# Reshaping a nanobody against a DUF596 protein

The surface this nanobody covers combines helices, loops and short stretches of strand. A tyrosine and a leucine sit on one helical segment, a histidine on another, and a tryptophan near the end of the chain. The target is a DUF596 domain-containing protein from Enterobacterales.

Target sequence: MEIKTVCDAVSESACGLSIGAVWQHISVECAHIPDNDAFRVEVFFTLLERLMNEGKIRLASGGEYLGGTHGQQLQQLKDAWPRGNSEDEFDDLDDTGYWFLARSPAGIVWIMPDGREIWT

Starting nanobody: QVQLQESGGGLVQPGGSLRLSCAASGFTFSGYEMSWVRQAPGEGREWVSTISSGGDYTYYADSVKGRFTIARDNVKNTLYLLMDSLKSDDTAVYYCARKDPGGQDRTYWGQGTQVTVSS

Backbone model:
Amino acid sequence: MEIKTVCDAVSESACGLSIGAVWQHISVECAHIPDNDAFRVEVFFTLLERLMNEGKIRLASGGEYLGGTHGQQLQQLKDAWPRGNSEDEFDDLDDTGYWFLARSPAGIVWIMPDGREIWT
Amino acid sequence: QVQLQESGGGLVQPGGSLRLSCAASGFTFSGYEMSWVRQAPGEGREWVSTISSGGDYTYYADSVKGRFTIARDNVKNTLYLLMDSLKSDDTAVYYCARKDPGGQDRTYWGQGTQVTVSS
């Protein structure tokens, strides 16, 4: 399955939805691929970069748009990304769904064709 | 101000069913994605399910897929979790949550409702 095919599908299906919903829509599109963790992450960041470059989304935190280049903003998400099977000494299991709900450093603002901003 | 109040928890036997409710006030409920999160004794919090603002899309953790159904009533400003085929591993406090748009700092939580699955 090509990254572009998943990105095209999810850009349509998740339009106007939260950053966590984007991840879930990617997960649905990839459900038939075994061991798809690394592939889903690659699709996720490829899609966000594409949408940011096309002016369809912006990243935001605390009610404010993130500063810096698109690459710098995406790097913040990458730096904070939940660790997989690492030997970390924390009390709870990493949960990608929980991370998007409570831990992600940014969310998505959709820029609609009519100029409306949908803060998610 | 944002208020979330869960109810409907209780003691149930394995294989049983419960319906949890979360009454929302202080914000435009229909504009927000809503989630259920649970916390078992002595463990971290575990995401359970999320529903889009309009209700068109639902997402589930693998541990509950096929057994739990998230739903919302945007007229009554109420979030639901329909739990079927309950197992002892489902024993937890269940929280209703709303993520604040644009970041992690202001996820709003209810007080929680206890679900206990015991024979």
């Amino acid at each position: 399955m090509e990254i572009k095919t998943v990105c095209d599908a999810v850009s349509e299906s998740a339009c106007g939805l939260s950053i966590g919903a984007v991840w879930q829509h990617i997960s649905v599109e990839c459900a038939h691929i075994p061991d798809n963790d690394a592939f889903r992450v690659e699709v996720f960041f490829t899609l966000l970069e594409r949408l940011m470059n096309e002016g369809k989304i912006r990243l935001a935190s605390g009610g404010e748009y993130l500063g810096g280049t698109h690459g710098q903003q995406l790097q913040q998400l990458k730096d904070a990304w939940p660790r997989g099977n690492s030997e970390d000494e924390f009390d709870d299991l990493d949960d990608t769904g929980y991370w998007f709900l409570a831990r992600s450093p940014a969310g998505i603002v959709w820029i609609m064709p009519d100029g409306r901003e949908i803060w998610t | 101000q944002v208020q979330l109040q869960e109810s409907g928890g209780g003691l149930v036997q394995p294989g049983g069913s419960l319906r949890l409710s979360c009454a929302a006030s202080g914000f435009t409920f229909s504009g927000y994605e809503m989630s259920w999160v649970r916390q078992a004794p002595g463990e971290g919090r575990e995401w359970v399910s999320t529903i889009s603002s309009g209700g068109d899309y639902t997402y589930y953790a693998d541990s509950v897929k096929g057994r739990f159904t998230i739903a919302r009533d945007n007229v009554k400003n109420t979030l639901y979790l329909l739990m079927d085929s309950l197992k002892s591993d489902d024993t937890a406090v269940y929280y209703c949550a709303r993520k604040d748009p644009g970041g992690q700092d202001r996820t709003y939580w209810g007080q929680g409702t206890q679900v206990t699955v015991s024979s």

All structures and binding outcomes here are computed, not measured. A script chooses the replacements, and each round applies them to the best design so far. Residues are numbered sequentially along each chain, without an antibody numbering scheme.

## Y59H + G102L

If the starting design acquires Y59H + G102L, which way does binding move? Sharply downward, the prediction says.

The binder's Tyr59, in the CDR2 loop, rests against target Ala21, Gln24 and His25 and hydrogen-bonds to that histidine. In CDR3, Gly102 makes backbone hydrogen bonds with target Ser61 and Gly62. A smaller ring may cover the helix less well, and leucine may crowd the loop, but the variant cannot be placed reliably enough to tell.

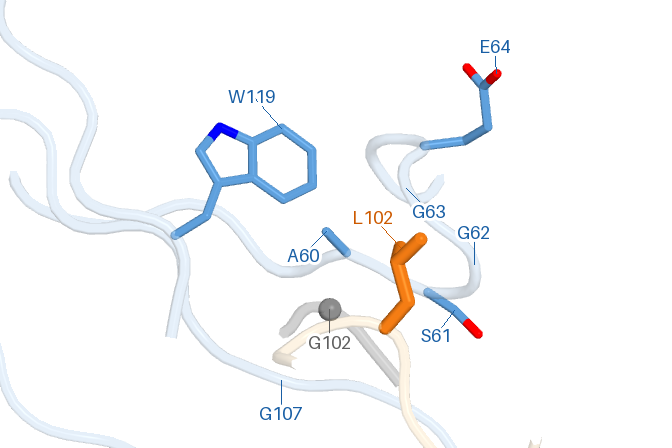
G102L overlaid on the earlier pose near target Ser61 and Gly62, with the old residue gray, the new one orange and the target's residues blue. Here and below, any dashes link polar atoms that lie close in one sampled model; the text follows the consensus of the predictions, so the two can differ.

## Y57T + Q104F

Suppose Y57T + Q104F goes into the binder. What happens to binding? It is predicted to weaken greatly.

Tyr57 in CDR2 lies against target Leu17 and His25, while Gln104 in CDR3 meets target Arg103. Threonine probably cannot span the patch that the ring covers, though no trustworthy pose emerges to show this.

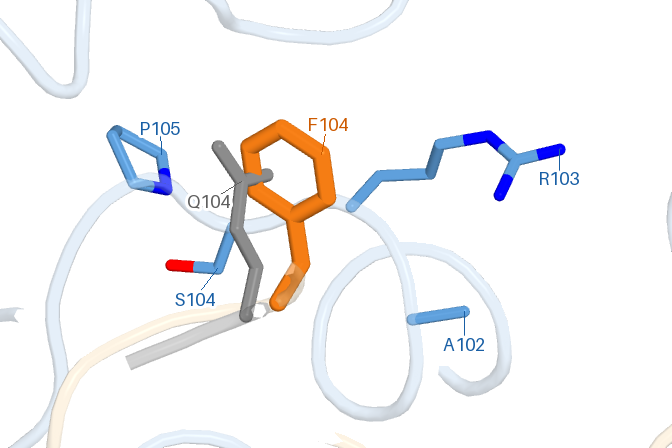
Q104F beside target Ala102, Arg103 and Ser104.

## Y59A + Q104L + T107D

Does Y59A + Q104L + T107D leave affinity intact? No, predicted affinity drops steeply.

Thr107 in CDR3 touches target Leu101 and hydrogen-bonds to its backbone. Aspartate would bring a charge to that greasy spot, while the binder also gives up the Tyr59 ring and the Gln104 amide. The variant's placement is uncertain, and any of these could contribute.

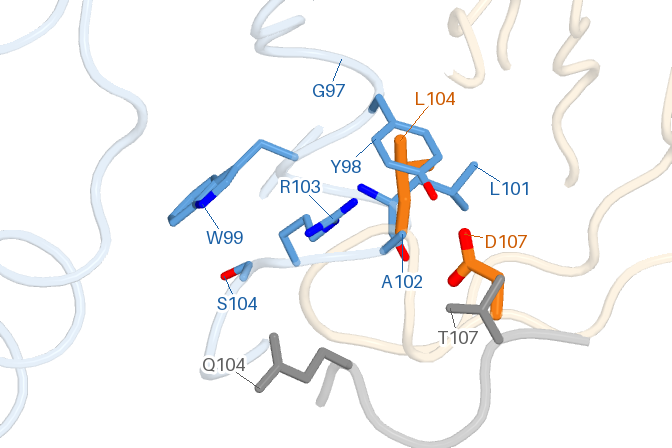
Q104L + T107D overlaid on the earlier pose near target Leu101 and Arg103.

## S35R + Y57P + G102I

Where would binding head with S35R + Y57P + G102I? Far downward in the model, which finds no convincing fit.

Ser35 in CDR1 sits against target Leu101, where arginine may be too large. Proline removes the binder's Tyr57 ring and constrains the backbone, and isoleucine adds bulk where Gly102 approaches the target closely.

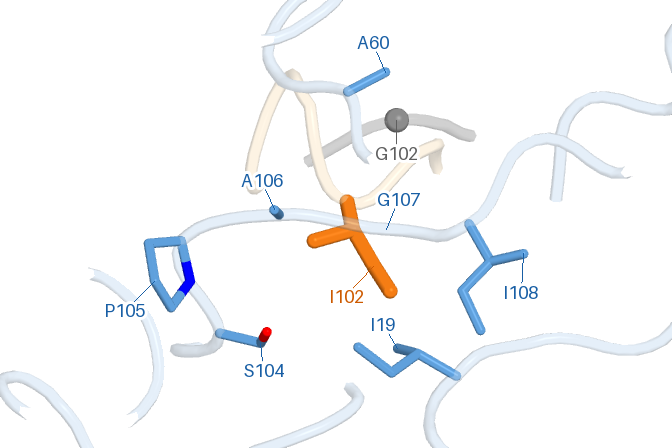
G102I overlaid on the earlier pose near target Ala60, Ala106 and Gly107.

## Y57R + G102A + Q104V

Say we introduce Y57R + G102A + Q104V. How does binding respond? It is expected to become much weaker.

The binder's ring against target Leu17 and His25 becomes a flexible, charged chain, and the glutamine beside target Arg103 is shortened. Even alanine might disturb a backbone shape that glycine permits. Without a dependable pose, these remain inferences.

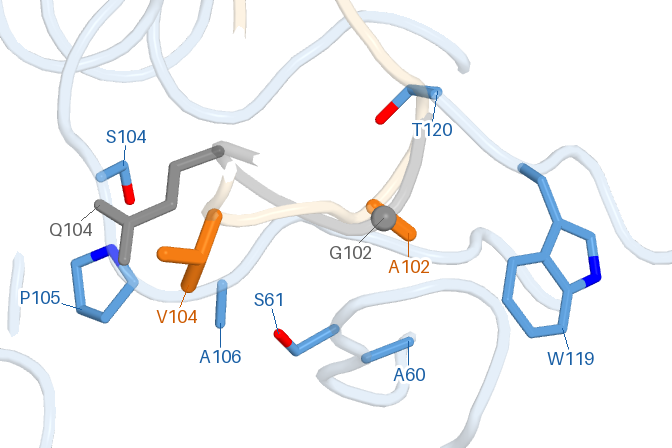
G102A + Q104V with target Ala60, Ser61, Ser104 and Trp119.

## K99R + P101Y

Is affinity unchanged by K99R + P101Y? No, predicted affinity actually increases.

Both positions lie in CDR3. Arg99 keeps the lysine's contact with target Leu101 and adds a hydrogen bond to the backbone of target Phe100, a job that suits arginine's broad, donor-rich tip. Tyr101 meets target Trp119 and Thr120 as proline does, perhaps with more surface. Either could explain the gain, and both carry forward.

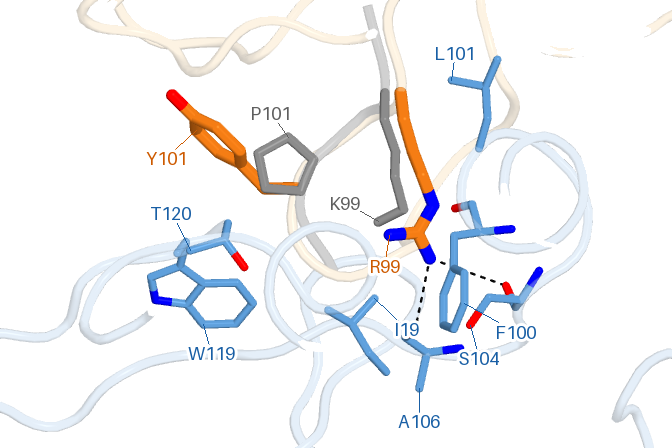
K99R + P101Y among target Phe100, Leu101, Trp119 and Thr120.

## Y59N + D100L

If the best design so far takes on Y59N + D100L, which way does binding go? Steeply down, according to the prediction.

The binder's Asp100, in CDR3, has no lasting target contact, so contacts say little about its role. Asparagine at 59 can still hydrogen-bond but lacks a ring to lay across target Ala21, Gln24 and His25. That may be why no clear binding arrangement appears.

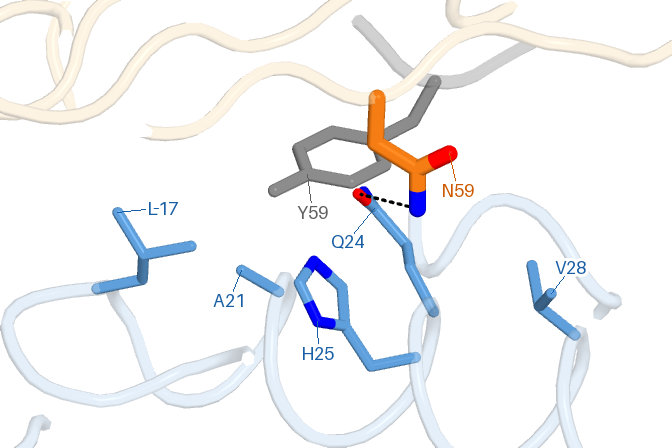
Y59N facing target Ala21, Gln24 and His25.

## Y59W + G102H + T107I

Suppose the binder receives Y59W + G102H + T107I. What becomes of binding? It is predicted to weaken.

The binder's Trp59 covers the same residues as tyrosine but loses the hydrogen bond to target His25. Its Gly102, which by now only grazes the target, becomes a histidine against target Trp119. Its Ile107 touches target Leu101 and Ala102 without threonine's bond to the backbone, and its Ala97 loses contact with Leu101. The added packing seems not to repay these losses.

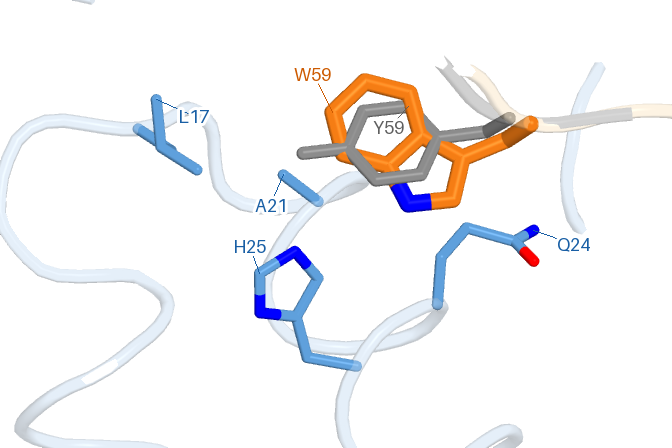
Y59W beside target Leu17, Ala21, Gln24 and His25.

## Y57I + R99Y

Does affinity survive Y57I + R99Y? No, computed affinity falls a long way, and the pose becomes unreliable.

Isoleucine keeps binder position 57 hydrophobic but offers no flat face to target Leu17 and His25. Tyrosine at 99 probably cannot reproduce arginine's bond to the backbone of target Phe100.

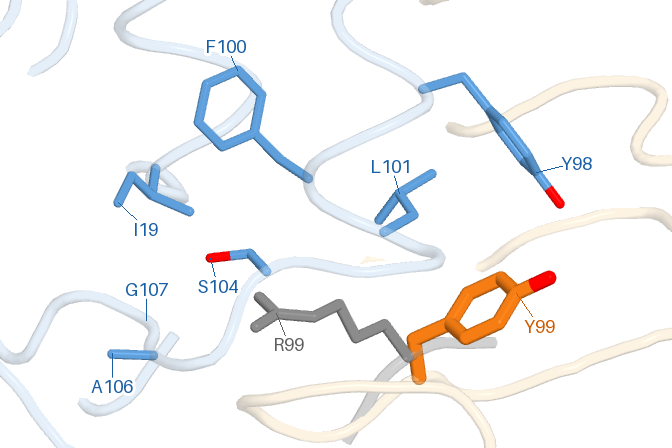
R99Y near target Phe100, Leu101 and Ser104.

## R99N + G102W + T107E

Which direction would R99N + G102W + T107E push binding? Strongly downward, by the model's estimate.

The binder's Arg99 and Thr107 bond to the target backbone at Phe100 and Leu101. Asparagine may be too short to reach, glutamate lacks threonine's hydrogen-bond donor, and tryptophan needs far more room than glycine. There is no credible pose to separate these explanations.

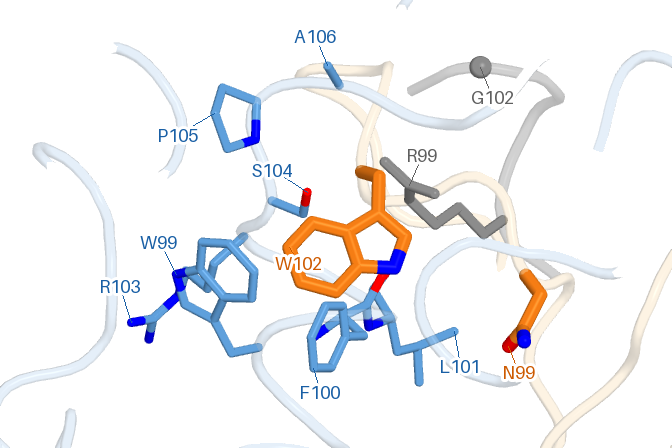
R99N + G102W overlaid on the earlier pose near target Phe100, Leu101 and Pro105.

## D56T + Q104I + D105R

Imagine adding D56T + Q104I + D105R. What happens to binding? The prediction is a severe weakening, with no settled placement.

None of the binder's Asp56 in CDR2 or Gln104 and Asp105 in CDR3 holds a steady target contact in the best design so far. The contacts do not explain this result, though altered charge or loop shape might.

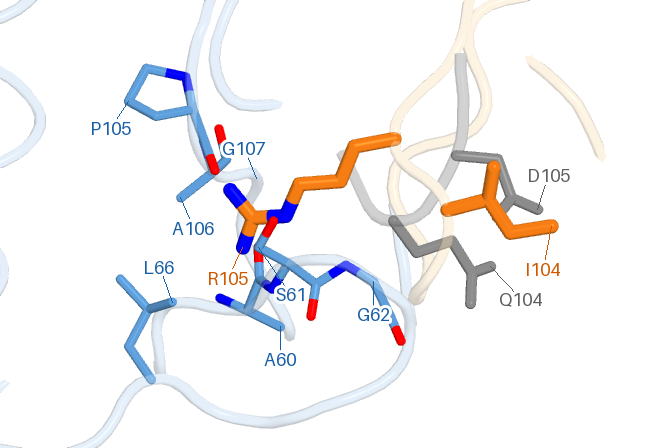
Q104I + D105R overlaid on the earlier pose near target Ser61, Gly62 and Pro105.

## Y59L + Q104Y

Does Y59L + Q104Y preserve affinity? No, modelled affinity plunges.

With the binder's Gln104 making no persistent contact, suspicion falls on position 59, where leucine supplies neither a ring nor a hydroxyl for target His25. The variant has no dependable pose, however, and the new tyrosine could also interfere.

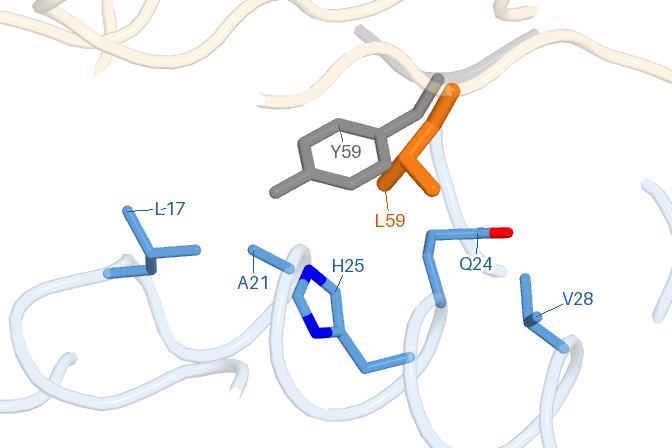
Y59L opposite target Ala21, Gln24 and His25.

## E33P + R99Y + Q104Y

If the binder picks up E33P + R99Y + Q104Y, where does binding move? Far downward, the calculation suggests.

Glu33 in CDR1 hydrogen-bonds to target Ser18, which a proline side chain cannot do. Replacing the binder's Arg99 also threatens the bond to target Phe100. Losing these polar anchors could explain the uncertain placement, whatever tyrosine at 104 contributes.

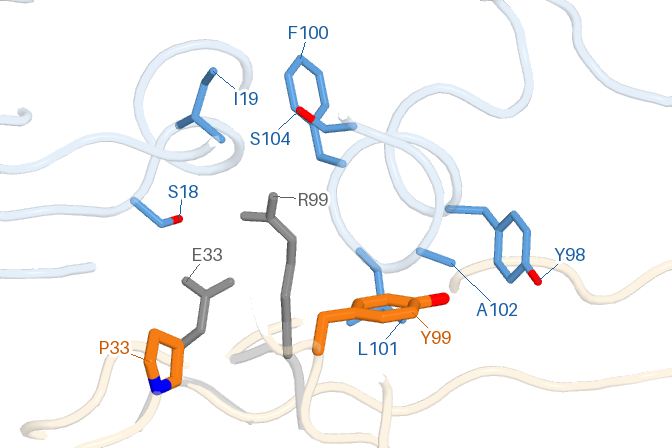
E33P + R99Y overlaid on the earlier pose near target Ser18, Phe100 and Leu101.

## S52E + G103Y

Suppose S52E + G103Y is introduced. How does binding fare? It is expected to weaken.

The binder's Ser52 in CDR2 and Gly103 in CDR3 only brush target Leu17 and Ser61, respectively. Glutamate now rests on Leu17 and hydrogen-bonds to target His25, while tyrosine reaches target Trp119. The nanobody shifts, gaining backbone bonds at target Leu101 and Gly62 and a contact with target Ile19.

In exchange, binder Tyr57, Tyr59 and Tyr101 lose touch with target Leu17, Ala21 and Trp119, respectively. The established packing may be worth more than the new contacts.

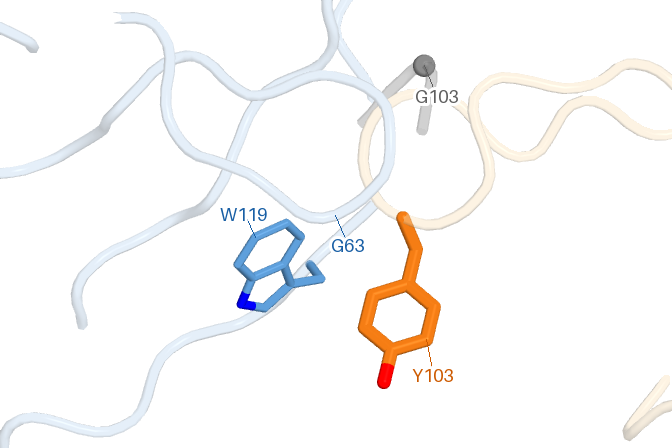
G103Y near target Gly63 and Trp119, with the old binder overlaid on the new pose.

## E33Q + T107K

Does affinity hold up under E33Q + T107K? No, it is predicted to drop heavily.

Glutamine keeps the shape of the binder's Glu33 but removes its charge, possibly weakening the bond to target Ser18. Lysine puts a long, charged chain where threonine fits against target Leu101. The resulting pose is too doubtful to show which matters more.

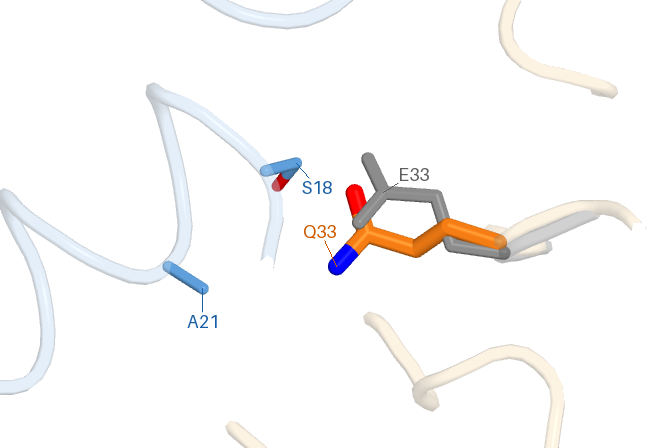
E33Q overlaid on the earlier pose beside target Ser18 and Ala21.

## E33T + Y101F

Which way would binding go with E33T + Y101F? Sharply down in the prediction, with no reliable fit.

Phenylalanine retains the ring that meets target Trp119 and Thr120, whereas threonine may fall short of target Ser18. That makes binder position 33 the likelier cause, although a role for the lost tyrosine hydroxyl cannot be excluded.

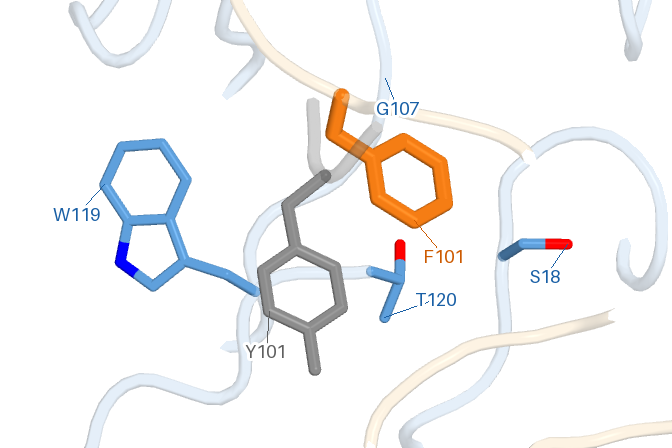
Y101F overlaid on the earlier pose near target Trp119 and Thr120.

## M34L + Y57F + Y101I

Say the binder takes on M34L + Y57F + Y101I. What happens to binding? It is predicted to improve.

Position 34 in CDR1 has no steady target contact before or after, and the binder's Phe57 covers target Leu17 and His25 without needing a hydroxyl. Its Ile101 keeps contact with target Trp119 and Thr120, adds Gly107 and Ile108, and forms backbone hydrogen bonds with target Gly62 and Gly63.

As the pose shifts, binder Arg99 settles against target Ser104, binder Gly103 bonds backbone to backbone with target Gly63, and binder Asp105 hydrogen-bonds to target Ser61. Compact isoleucine may let CDR3 sit closer, but no replacement is tested alone. All three carry forward.

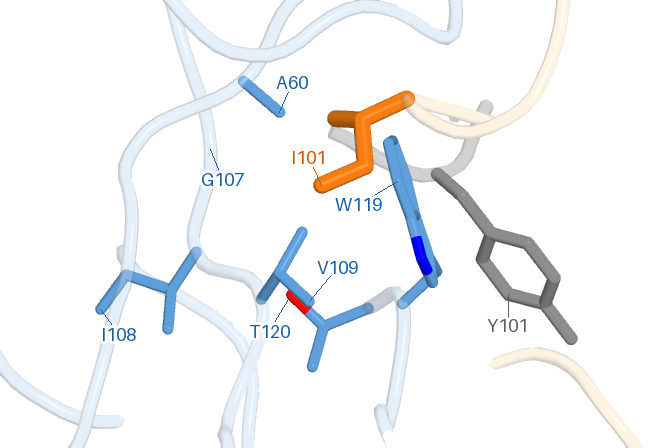
Y101I among target Gly107, Ile108, Trp119 and Thr120.

## A97W + R99L

Does A97W + R99L leave affinity intact? No, computed affinity drops drastically.

Ala97, at the base of CDR3, sits against target Leu101, probably with little room for tryptophan. Leucine at binder position 99 cannot make arginine's hydrogen bonds to the target backbone at Phe100 and Ser104. Either could account for the lack of a convincing pose.

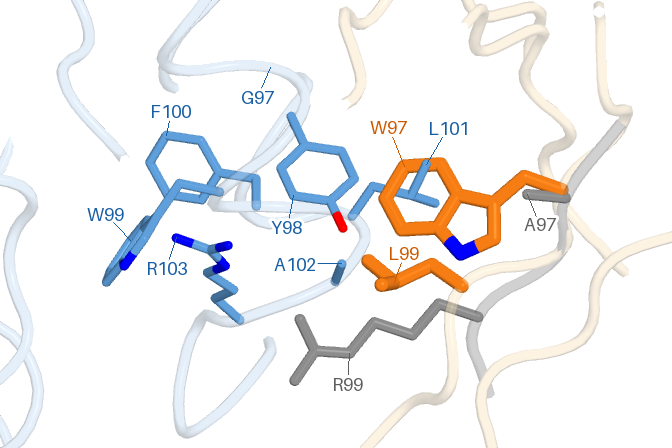
A97W + R99L overlaid on the earlier pose near target Tyr98, Phe100 and Leu101.

## The design with M34L + Y57F + K99R + P101I

The best design overall is: QVQLQESGGGLVQPGGSLRLSCAASGFTFSGYELSWVRQAPGEGREWVSTISSGGDFTYYADSVKGRFTIARDNVKNTLYLLMDSLKSDDTAVYYCARRDIGGQDRTYWGQGTQVTVSS

Its predicted binding is far better than that of the starting nanobody, with moderate confidence in the modelled interface.

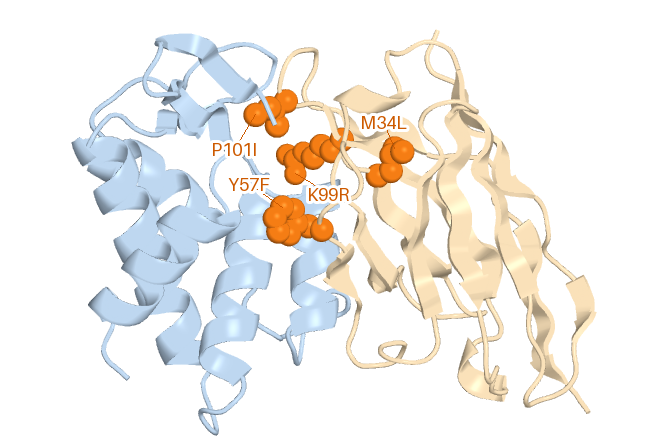
The whole final complex, with the target pale blue, the binder pale orange and the side chains that differ from the start as orange spheres.

## What this target wants from a binder

The predictions favor close coverage of target Tyr98 and Leu101. The binder's framework residues Val37, Arg45, Trp47 and Trp109 gather around the tyrosine, while its small Ser35, Ala97 and Thr107 meet the leucine. Arginine at binder position 99 and threonine at 107 add hydrogen bonds to the target backbone.

Around target His25, they favor aromatic rings on the binder: phenylalanine suffices at 57, while tyrosine at 59 supplies both packing and a hydrogen bond. They also favor keeping binder Glu33 for target Ser18. In CDR3, the preferred arrangement is a compact hydrophobic residue at 101 against target Trp119, glycines at 102 and 103, and Asp105 within reach of target Ser61.

On the binder, the changes to avoid appear to be removing the rings at 57 and 59, replacing Glu33 or Arg99, charging position 107, and adding bulk at 35, 97, 102 or 103. Hydrophobic or aromatic replacements at 104 also occur only in designs predicted to bind much worse. Because every round combines replacements, each of these preferences remains an inference.